# Redesigning an antibody Fv against the mite allergen Pso o 2

Pso o 2 is a group 2 allergen of the mite Psoroptes ovis. The site of interest spans strands and adjoining loops, with a hydrophobic patch beside a cluster of charges.

Target sequence: GKVKFQDCGKGEVESLEVEGCSGDYCVIHKGKKLDLAISVTSNQDSANLKLDIVADINGVQIEVPGVDHDGCHYVKCPIKKGQHFDVKYTYSIPAILPTTKAKIIAKIIGDKGLGGCIVINGEIQD

Starting Fv: VH: QVQLVQSGAEVKKPGASVKVSCKASGYFFVFFEMHWVRQAPGQGLEWMGRIQPVNGDTKYAPRLQDRVTMTRDTSTSTVYMELSSLRSEDTAVYYCARLSRVSSTYWGQGTTVTVSS VL: DVVMTQSPLSLPVTLGQPASISCKSSQSLSRSDEGMDFNWFQQRPGQSPRRLIYEVSKRDSGVPDRFSGSGSGTDFTLKISRVEAEDVGVYYCMQGQEDPTTFGQGTRLEIK

Co-folded model of the target and the binder:
Amino acid sequence: GKVKFQDCGKGEVESLEVEGCSGDYCVIHKGKKLDLAISVTSNQDSANLKLDIVADINGVQIEVPGVDHDGCHYVKCPIKKGQHFDVKYTYSIPAILPTTKAKIIAKIIGDKGLGGCIVINGEIQD
Amino acid sequence: QVQLVQSGAEVKKPGASVKVSCKASGYFFVFFEMHWVRQAPGQGLEWMGRIQPVNGDTKYAPRLQDRVTMTRDTSTSTVYMELSSLRSEDTAVYYCARLSRVSSTYWGQGTTVTVSS
Amino acid sequence: DVVMTQSPLSLPVTLGQPASISCKSSQSLSRSDEGMDFNWFQQRPGQSPRRLIYEVSKRDSGVPDRFSGSGSGTDFTLKISRVEAEDVGVYYCMQGQEDPTTFGQGTRLEIK
Repeated sequence: GKVKFQDCGKGEVESLEVEGCSGDYCVIHKGKKLDLAISVTSNQDSANLKLDIVADINGVQIEVPGVDHDGCHYVKCPIKKGQHFDVKYTYSIPAILPTTKAKIIAKIIGDKGLGGCIVINGEIQD
Repeated sequence: QVQLVQSGAEVKKPGASVKVSCKASGYFFVFFEMHWVRQAPGQGLEWMGRIQPVNGDTKYAPRLQDRVTMTRDTSTSTVYMELSSLRSEDTAVYYCARLSRVSSTYWGQGTTVTVSS
Repeated sequence: DVVMTQSPLSLPVTLGQPASISCKSSQSLSRSDEGMDFNWFQQRPGQSPRRLIYEVSKRDSGVPDRFSGSGSGTDFTLKISRVEAEDVGVYYCMQGQEDPTTFGQGTRLEIK
């Protein structure tokens, strides 16, 4: 469902949907797939898009493993300033991850810099 | 207190193989890539490859790809680097390193491998 | 492969004077500086390397403010505003932006 996120950008991200979540806290399950969709209004002309996904776990930041960082695999590039686009992504949650709480910081980065930034709180369970 | 503790020094003959271990502690092992970097006497740093502990995926330097194998054991939080068909120019200090764009880096103490006839 | 070329390779410096080390990549590493995986490492004699600078210009924890990094595209610079005796060692740039990860050949900093 719709997920309530903190905006760390300038409002470029319009909405976030995550299968099996709603509200401001997501519980995800080891070994399962996580389907999500992010709706964005671009703040720039850009030939490239980078997906930068970082987890903060007890103050330690990590790059989320197994993420395809090339946003142009999910959106037709180039994108133009003012263009609305959706990024639909399926993340396979590794089964050997520990049970833990995490703050997810997701950024979309174009040729001219930050194109969107959101923070979501959640946890990894069995 | 993150620690990377490597296995001890090795003396090998040309044509042999060496397997160096790197035991990690003080953090969630599966979240962080582990890199291997070597340094021949008086020379610079040479990246050998990396492994993703969560799934075992590897990337090797093209120059070494035919001779290097990296593995991990998640139950012991240990990574391994094996270099085969050793030559005298493989004499070096071998480091494991937890490298990260967003977090602190840590290096093992180094393992000296000497290849001599 | 992205080749990282450092200059100078040997850098004798008088204590208290500034030092500057250049690193040039064989191709542009990013169109934007946001989150670029470009680093400077220091290796003191007899020690494992340690990271000084990450993401082009950010100092790692515990690194003195006399160290600074800058650059974009293909040209990157490490500066030491006032060289101290403890700064003796070899300095390496490293990029992790494009596979395979590559180091520069190193710059040996020595006190005159």

HC and LC mark the binder's heavy and light chains, and numbering is sequential along each chain rather than following an antibody scheme. All structures and binding effects described here are computed, and none is measured.

In the starting model, HC F28, V30, F31, F32 and V54 cover the hydrophobic patch around target I62, I96 and P98. HC R101 forms salt bridges with target D52 and E63, while the first LC loop reaches target K50, K107 and D111. Each round modifies the best design so far, the incumbent, and is compared with it.

## Round 1: LC R31G

LC R31, in CDR-L1, rests against target D111 and is replaced by glycine. Computed binding goes up slightly, making this the incumbent. The glycine has no steady partner, but HC V30 gains contact with target L97. Despite the opposite charges, the arginine's contact with the aspartate appears to be worth little.

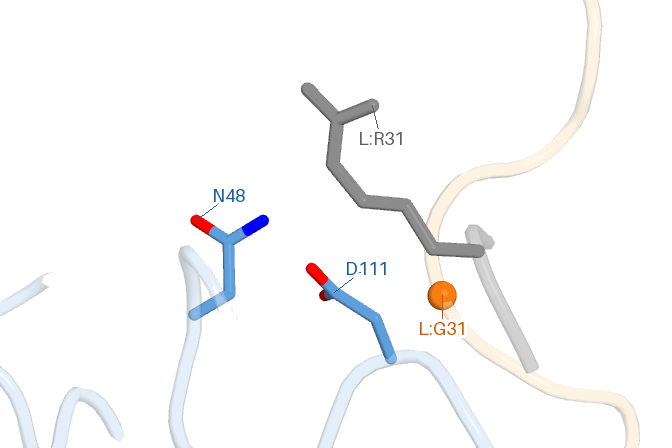
LC R31G, with the old side chain in gray, the new residue in orange, and target N48 and D111 in blue. In every panel, a dashed line is a polar contact in that particular model; a bond that most other predictions lack is treated as absent in the text.

## Round 2: LC S32A/E34G

LC S32 grazes the target around I109 and D111, while LC E34 pairs with target K107 and lies against I109. With alanine and glycine in their places, the Fv is a far poorer predicted binder. The pose shifts, the alanine meets target G113 and L114, and the glycine holds nothing. The lost salt bridge is a plausible cause, though the substitutions cannot be separated.

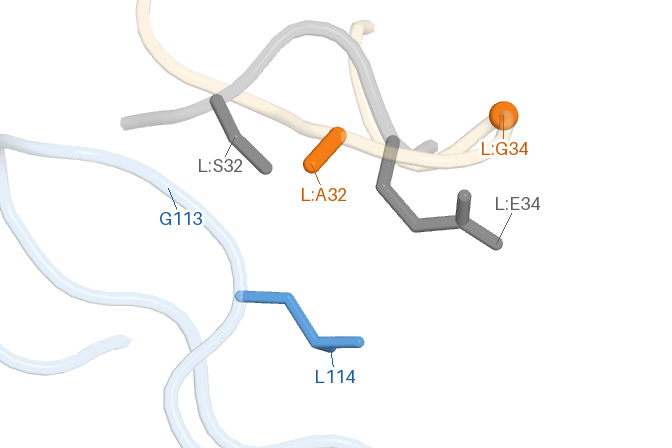
LC S32A/E34G with target G113 and L114.

## Round 3: LC G31E

Glutamate now replaces LC G31, which has no lasting target contact. This is predicted to stabilize the complex slightly and is carried forward. The glutamate only brushes target D111, and HC V30 loses target L97. These contacts do not explain the gain, although an acid may suit the lysines in this region of the target.

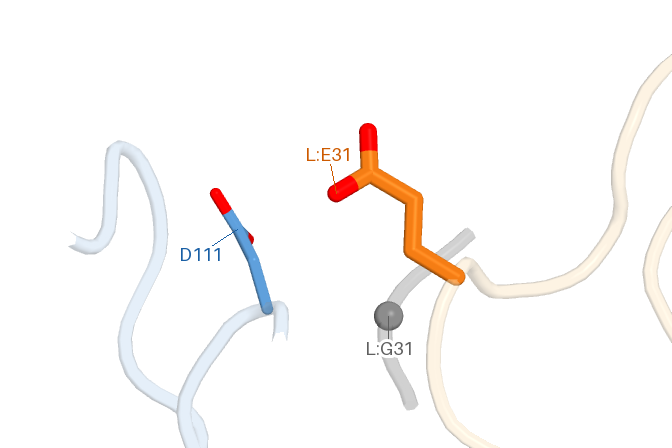
LC G31E beside target D111.

## Round 4: HC F28D

HC F28, in CDR-H1, lies on target P98 and becomes aspartate. Computed binding probably goes down, so the incumbent stays. The aspartate finds no steady partner, and contacts rearrange in CDR-H3 and CDR-L1. Removing an aromatic ring from the proline may cost some packing in this background.

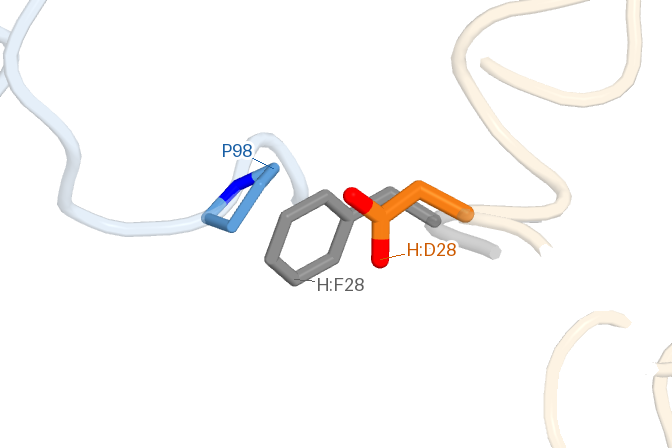
HC F28D and target P98.

## Round 5: LC E31K/Q97E

LC E31, lightly touching target D111, reverses its charge, and LC Q97, a CDR-L3 residue at the edge of target K50, becomes acidic. The pair is predicted to destabilize the complex greatly. No reliable pose emerges, so neither substitution can be blamed from contacts.

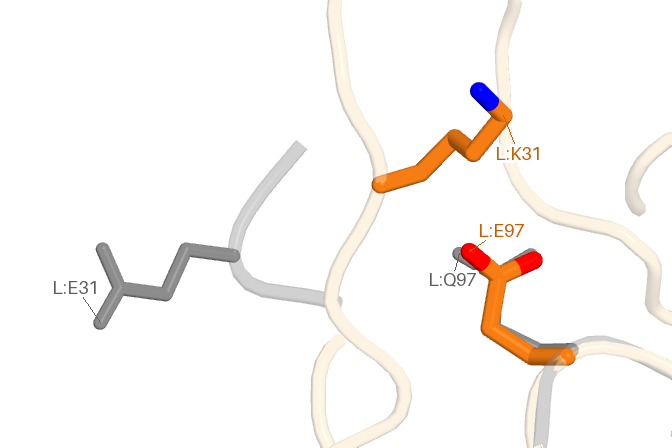
LC E31K/Q97E, with no target residue near enough to draw.

## Round 6: LC S32E

Glutamate replaces LC S32, which skims target D111, K112 and G113. Computed binding drops sharply. The new side chain only grazes target K112, neighboring LC D33 moves against target G113 and L114, and CDR-H3 loses contacts with target V54, Q61 and E63. A longer, charged residue may force the loop to settle differently, at the heavy chain's expense.

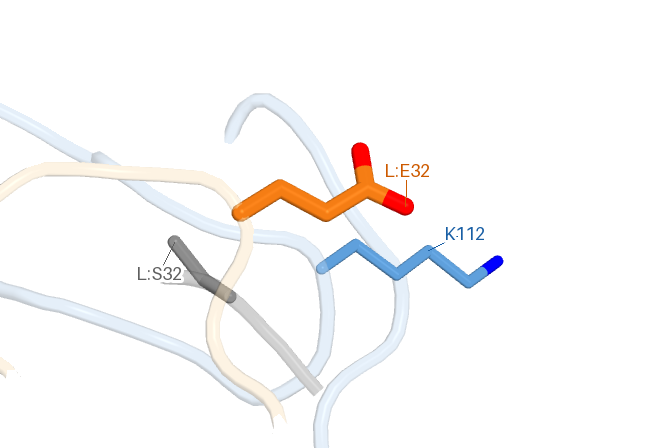
LC S32E near target K112.

## Round 7: HC F31W

HC F31 sits among target I57, I62, L97 and P98 and is enlarged to tryptophan. The result is a much poorer predicted binder that cannot be placed with confidence. The indole may be too bulky for this part of the hydrophobic patch.

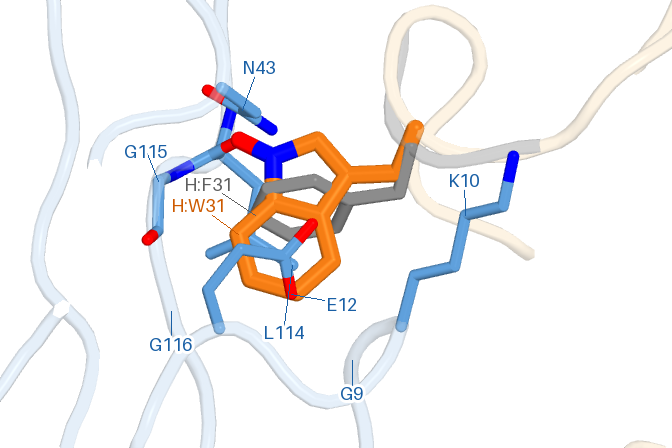
HC F31W with target residues including K10, E12, N43 and L114, the old binder overlaid on the new pose.

## Round 8: HC F28D/LC Q97E

Acids replace both HC F28, which contacts target P98, and LC Q97, which just reaches target K50. Computed binding falls steeply and the pose becomes uncertain. HC F28D alone looks milder, suggesting that LC Q97E adds to the trouble in this setting.

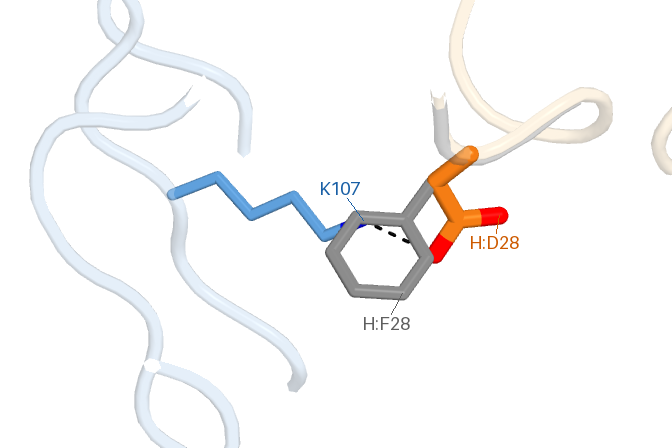
HC F28D with target K107, the old binder overlaid on the new pose.

## Round 9: HC F31L/LC Q97E

Leucine replaces the HC F31 ring that lies against target I57, I62, L97 and P98, and LC Q97, near target K50, again becomes glutamate. Together they are predicted to destabilize the complex severely. Reduced hydrophobic coverage could contribute, but there is no dependable pose to check that against.

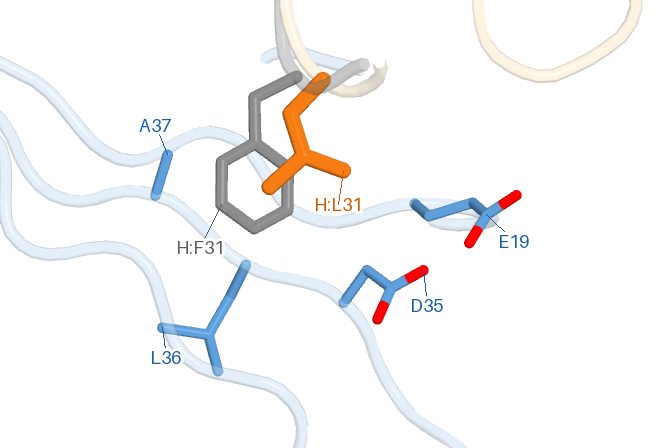
HC F31L with target E19, D35, L36 and A37, the old binder overlaid on the new pose.

## Round 10: HC F28D/F31L

Two CDR-H1 rings are replaced at once: HC F28 on target P98, and HC F31 in the middle of the hydrophobic patch. This Fv is a far poorer predicted binder, with no well-defined placement. The incumbent may depend on these rings to hold its position.

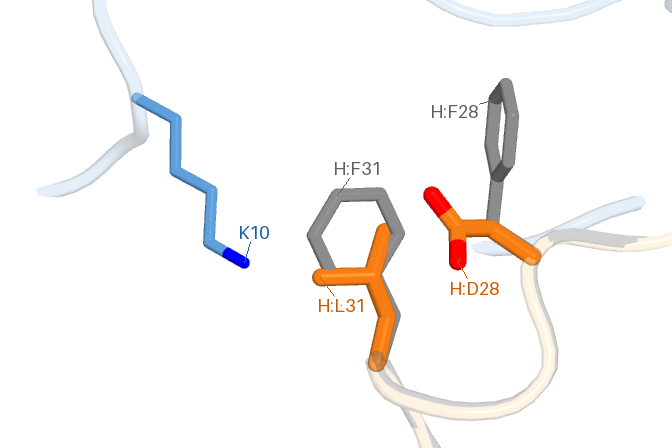
HC F28D/F31L with target K10, the old binder overlaid on the new pose.

## Round 11: LC S30G/D33E

Neither LC S30 nor LC D33, both in CDR-L1, touches the target consistently. Changing them to glycine and glutamate leaves computed binding about the same, and the incumbent is retained. The new residues also lack steady contacts. Elsewhere, small changes may cancel: LC E34 gains target L114, while HC S103 loses a hydrogen bond to the backbone of target Q61.

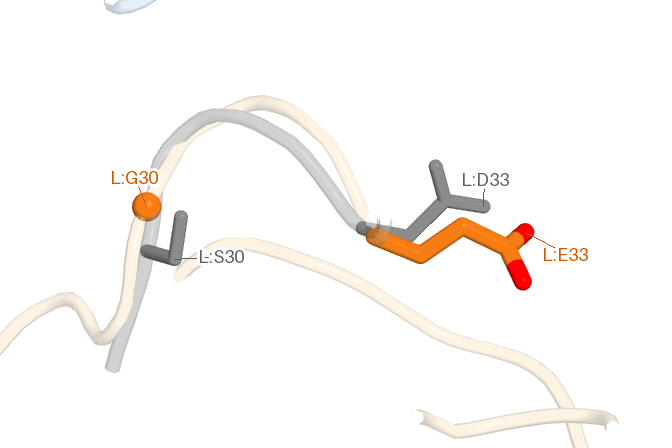
LC S30G/D33E, with no target residue within drawing range.

## Round 12: HC R101K

HC R101, in CDR-H3, bridges target D52 and E63 while lying close to the like charge of target K50. Lysine keeps the positive charge, yet computed binding goes down a long way. Both salt bridges disappear, leaving a backbone hydrogen bond with target E63 and the same proximity to K50. Arginine's broad guanidinium group can probably span the two acids in a way that a single amine cannot.

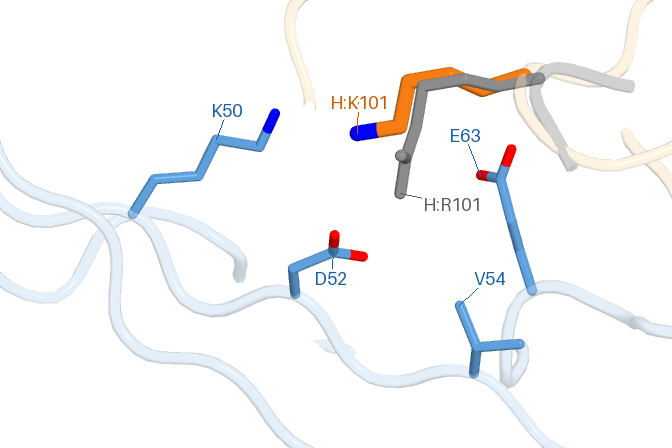
HC R101K among target K50, D52, V54 and E63.

## Round 13: HC R101Q

The same arginine, partner of target D52 and E63, becomes neutral glutamine. This substitution is predicted to destabilize the complex strongly, and it yields no trustworthy pose. Taken with the lysine result, it suggests that the position needs arginine's shape as well as its charge.

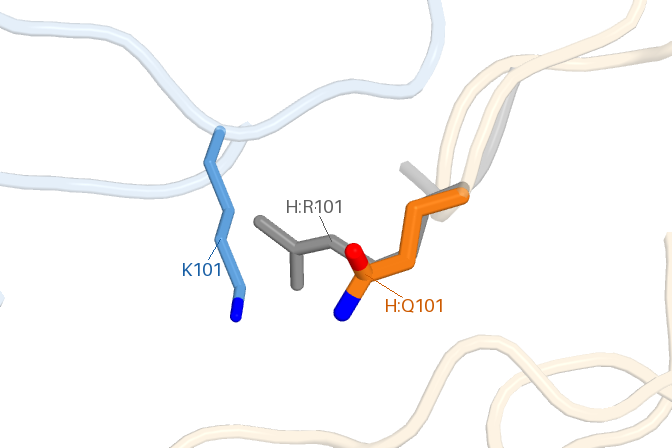
HC R101Q with target K101, the old binder overlaid on the new pose.

## Round 14: LC D37Y

LC D37, in CDR-L1, has no steady target contact and is changed to tyrosine. The variant is a much poorer predicted binder with an unresolved pose. Direct contacts offer no explanation; perhaps the aspartate supports the binding loops, or the ring crowds them.

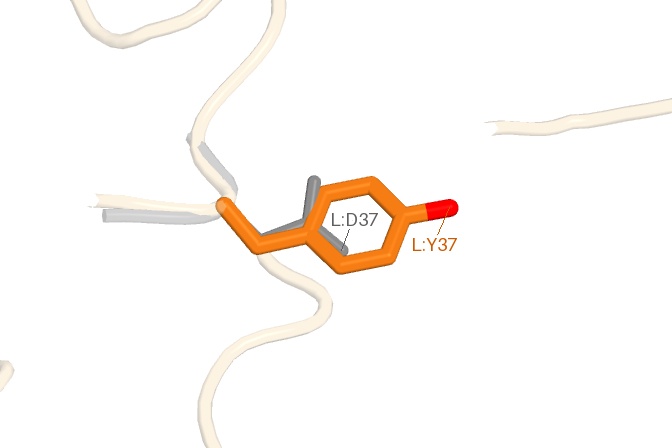
LC D37Y, with no target residue close enough to show.

## Round 15: HC F32W/LC S32L

HC F32 leans on target I62, and LC S32 brushes the target loop from D111 to G113. Both are enlarged, to tryptophan and leucine respectively. Computed binding declines heavily, and the model settles on no reliable arrangement. Crowding at either position is possible.

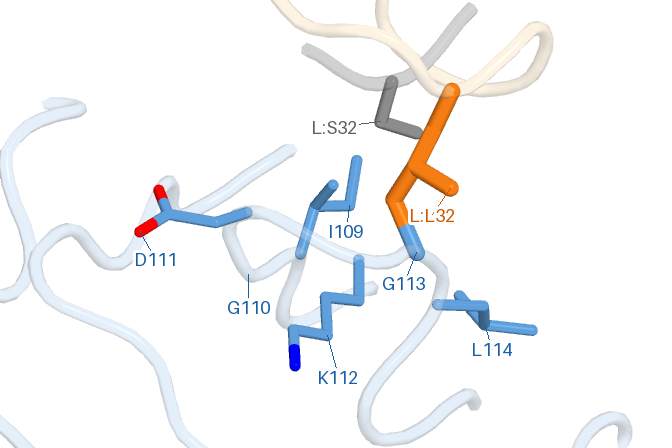
LC S32L alongside target residues I109 through L114.

## Round 16: LC S30G/Q97E

Glycine replaces LC S30, which has no steady partner, and glutamate replaces LC Q97, in glancing contact with target K50. The Fv is a better predicted binder and becomes the incumbent. LC E97 now forms a salt bridge with target K50, while the glycine stays without a partner.

An acid here could offset the repulsion between target K50 and HC R101. However, LC Q97E fares badly in three other pairings, and LC S30G brings no gain alongside LC D33E. Glycine may give CDR-L1 the freedom to accommodate the new bridge, but the credit belongs to the pair.

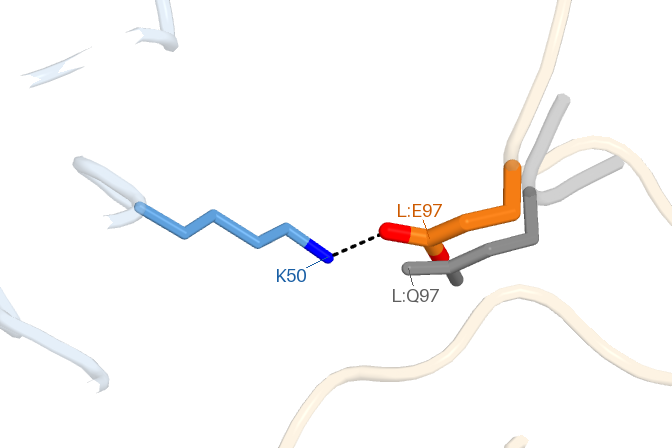
LC Q97E and target K50.

## Round 17: HC F28D/F31L

The substitutions of round 10 return on the new incumbent. Here HC F28 has no steady target contact, while HC F31 still meets target I57, I62, L97 and P98. Computed binding goes up, and both substitutions are kept.

The aspartate grazes target P98, and the leucine holds target I62 and P98. This smaller footprint does not itself explain the gain. The reversal from round 10 does show that LC S30G/Q97E matters, perhaps by anchoring the Fv well enough that the rings become dispensable.

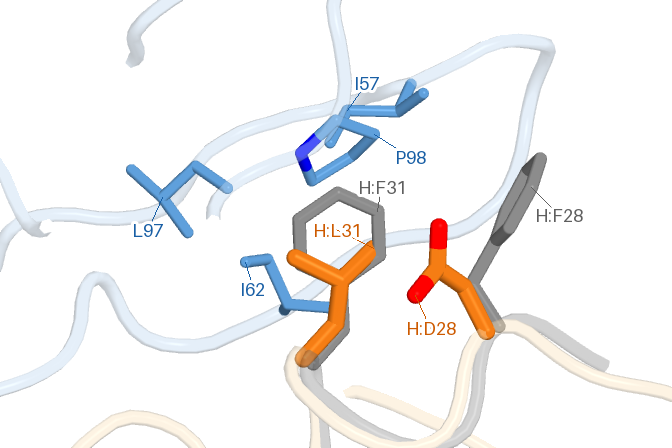
HC F28D/F31L with target I57, I62, L97 and P98.

## Round 18: LC E31D/M36N

LC E31, now resting against target D111, is shortened to aspartate, and LC M36, which just touches target K50, becomes asparagine. Predicted binding is essentially unchanged, so the incumbent stands. LC D31 makes a backbone-to-backbone hydrogen bond with target D111, and the asparagine has no steady contact. Either acid seems acceptable at LC 31, at least in this combination.

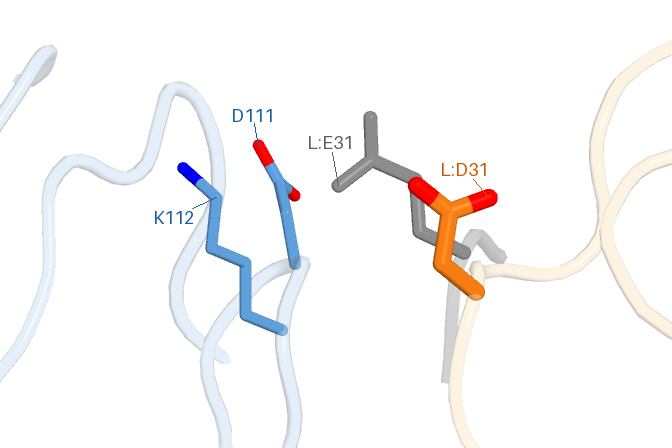
LC E31D beside target D111 and K112.

## The final design: HC F28D/F31L and LC S30G/R31E/Q97E

The best design comes from round 17 and is a far better predicted binder than the starting Fv, with a confidently modelled interface.

Final Fv: VH: QVQLVQSGAEVKKPGASVKVSCKASGYDFVLFEMHWVRQAPGQGLEWMGRIQPVNGDTKYAPRLQDRVTMTRDTSTSTVYMELSSLRSEDTAVYYCARLSRVSSTYWGQGTTVTVSS VL: DVVMTQSPLSLPVTLGQPASISCKSSQSLGESDEGMDFNWFQQRPGQSPRRLIYEVSKRDSGVPDRFSGSGSGTDFTLKISRVEAEDVGVYYCMQGEEDPTTFGQGTRLEIK

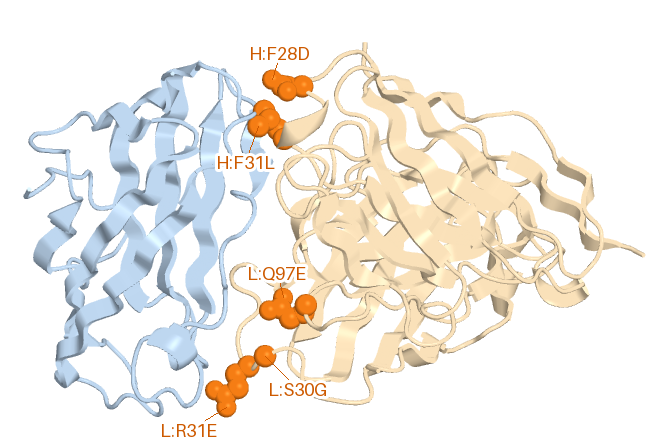
The whole final complex, with the target in pale blue, the binder in pale orange and side chains that differ from the start as orange spheres.

## What Pso o 2 wants from a binder

The predictions favor matched charges beside moderately sized hydrophobic residues. The clearest requirement is arginine at HC 101, bridging target D52 and E63; neither lysine nor glutamine can stand in for it. In the best model, LC E34 pairs with target K107, and LC E97, introduced together with LC G30, pairs with target K50. The backbone of LC G35 also hydrogen-bonds to that lysine. At LC 31, glutamate is mildly preferred to glycine, and glycine to arginine.

On the hydrophobic side, HC V30, L31, F32 and V54 cover target V60, I62, P65, P94 and I96 through P98, while HC V102 lies on target V54, Q61 and I62. The valines are never varied, so their role is inferred from contacts alone.

The predictions argue against tryptophan at HC 31, glutamate at LC 32 and tyrosine at LC 37, and every variant that replaces LC S32 fares poorly. They also depend on background: HC F28D/F31L is favored with LC S30G/Q97E in place and strongly disfavored without it.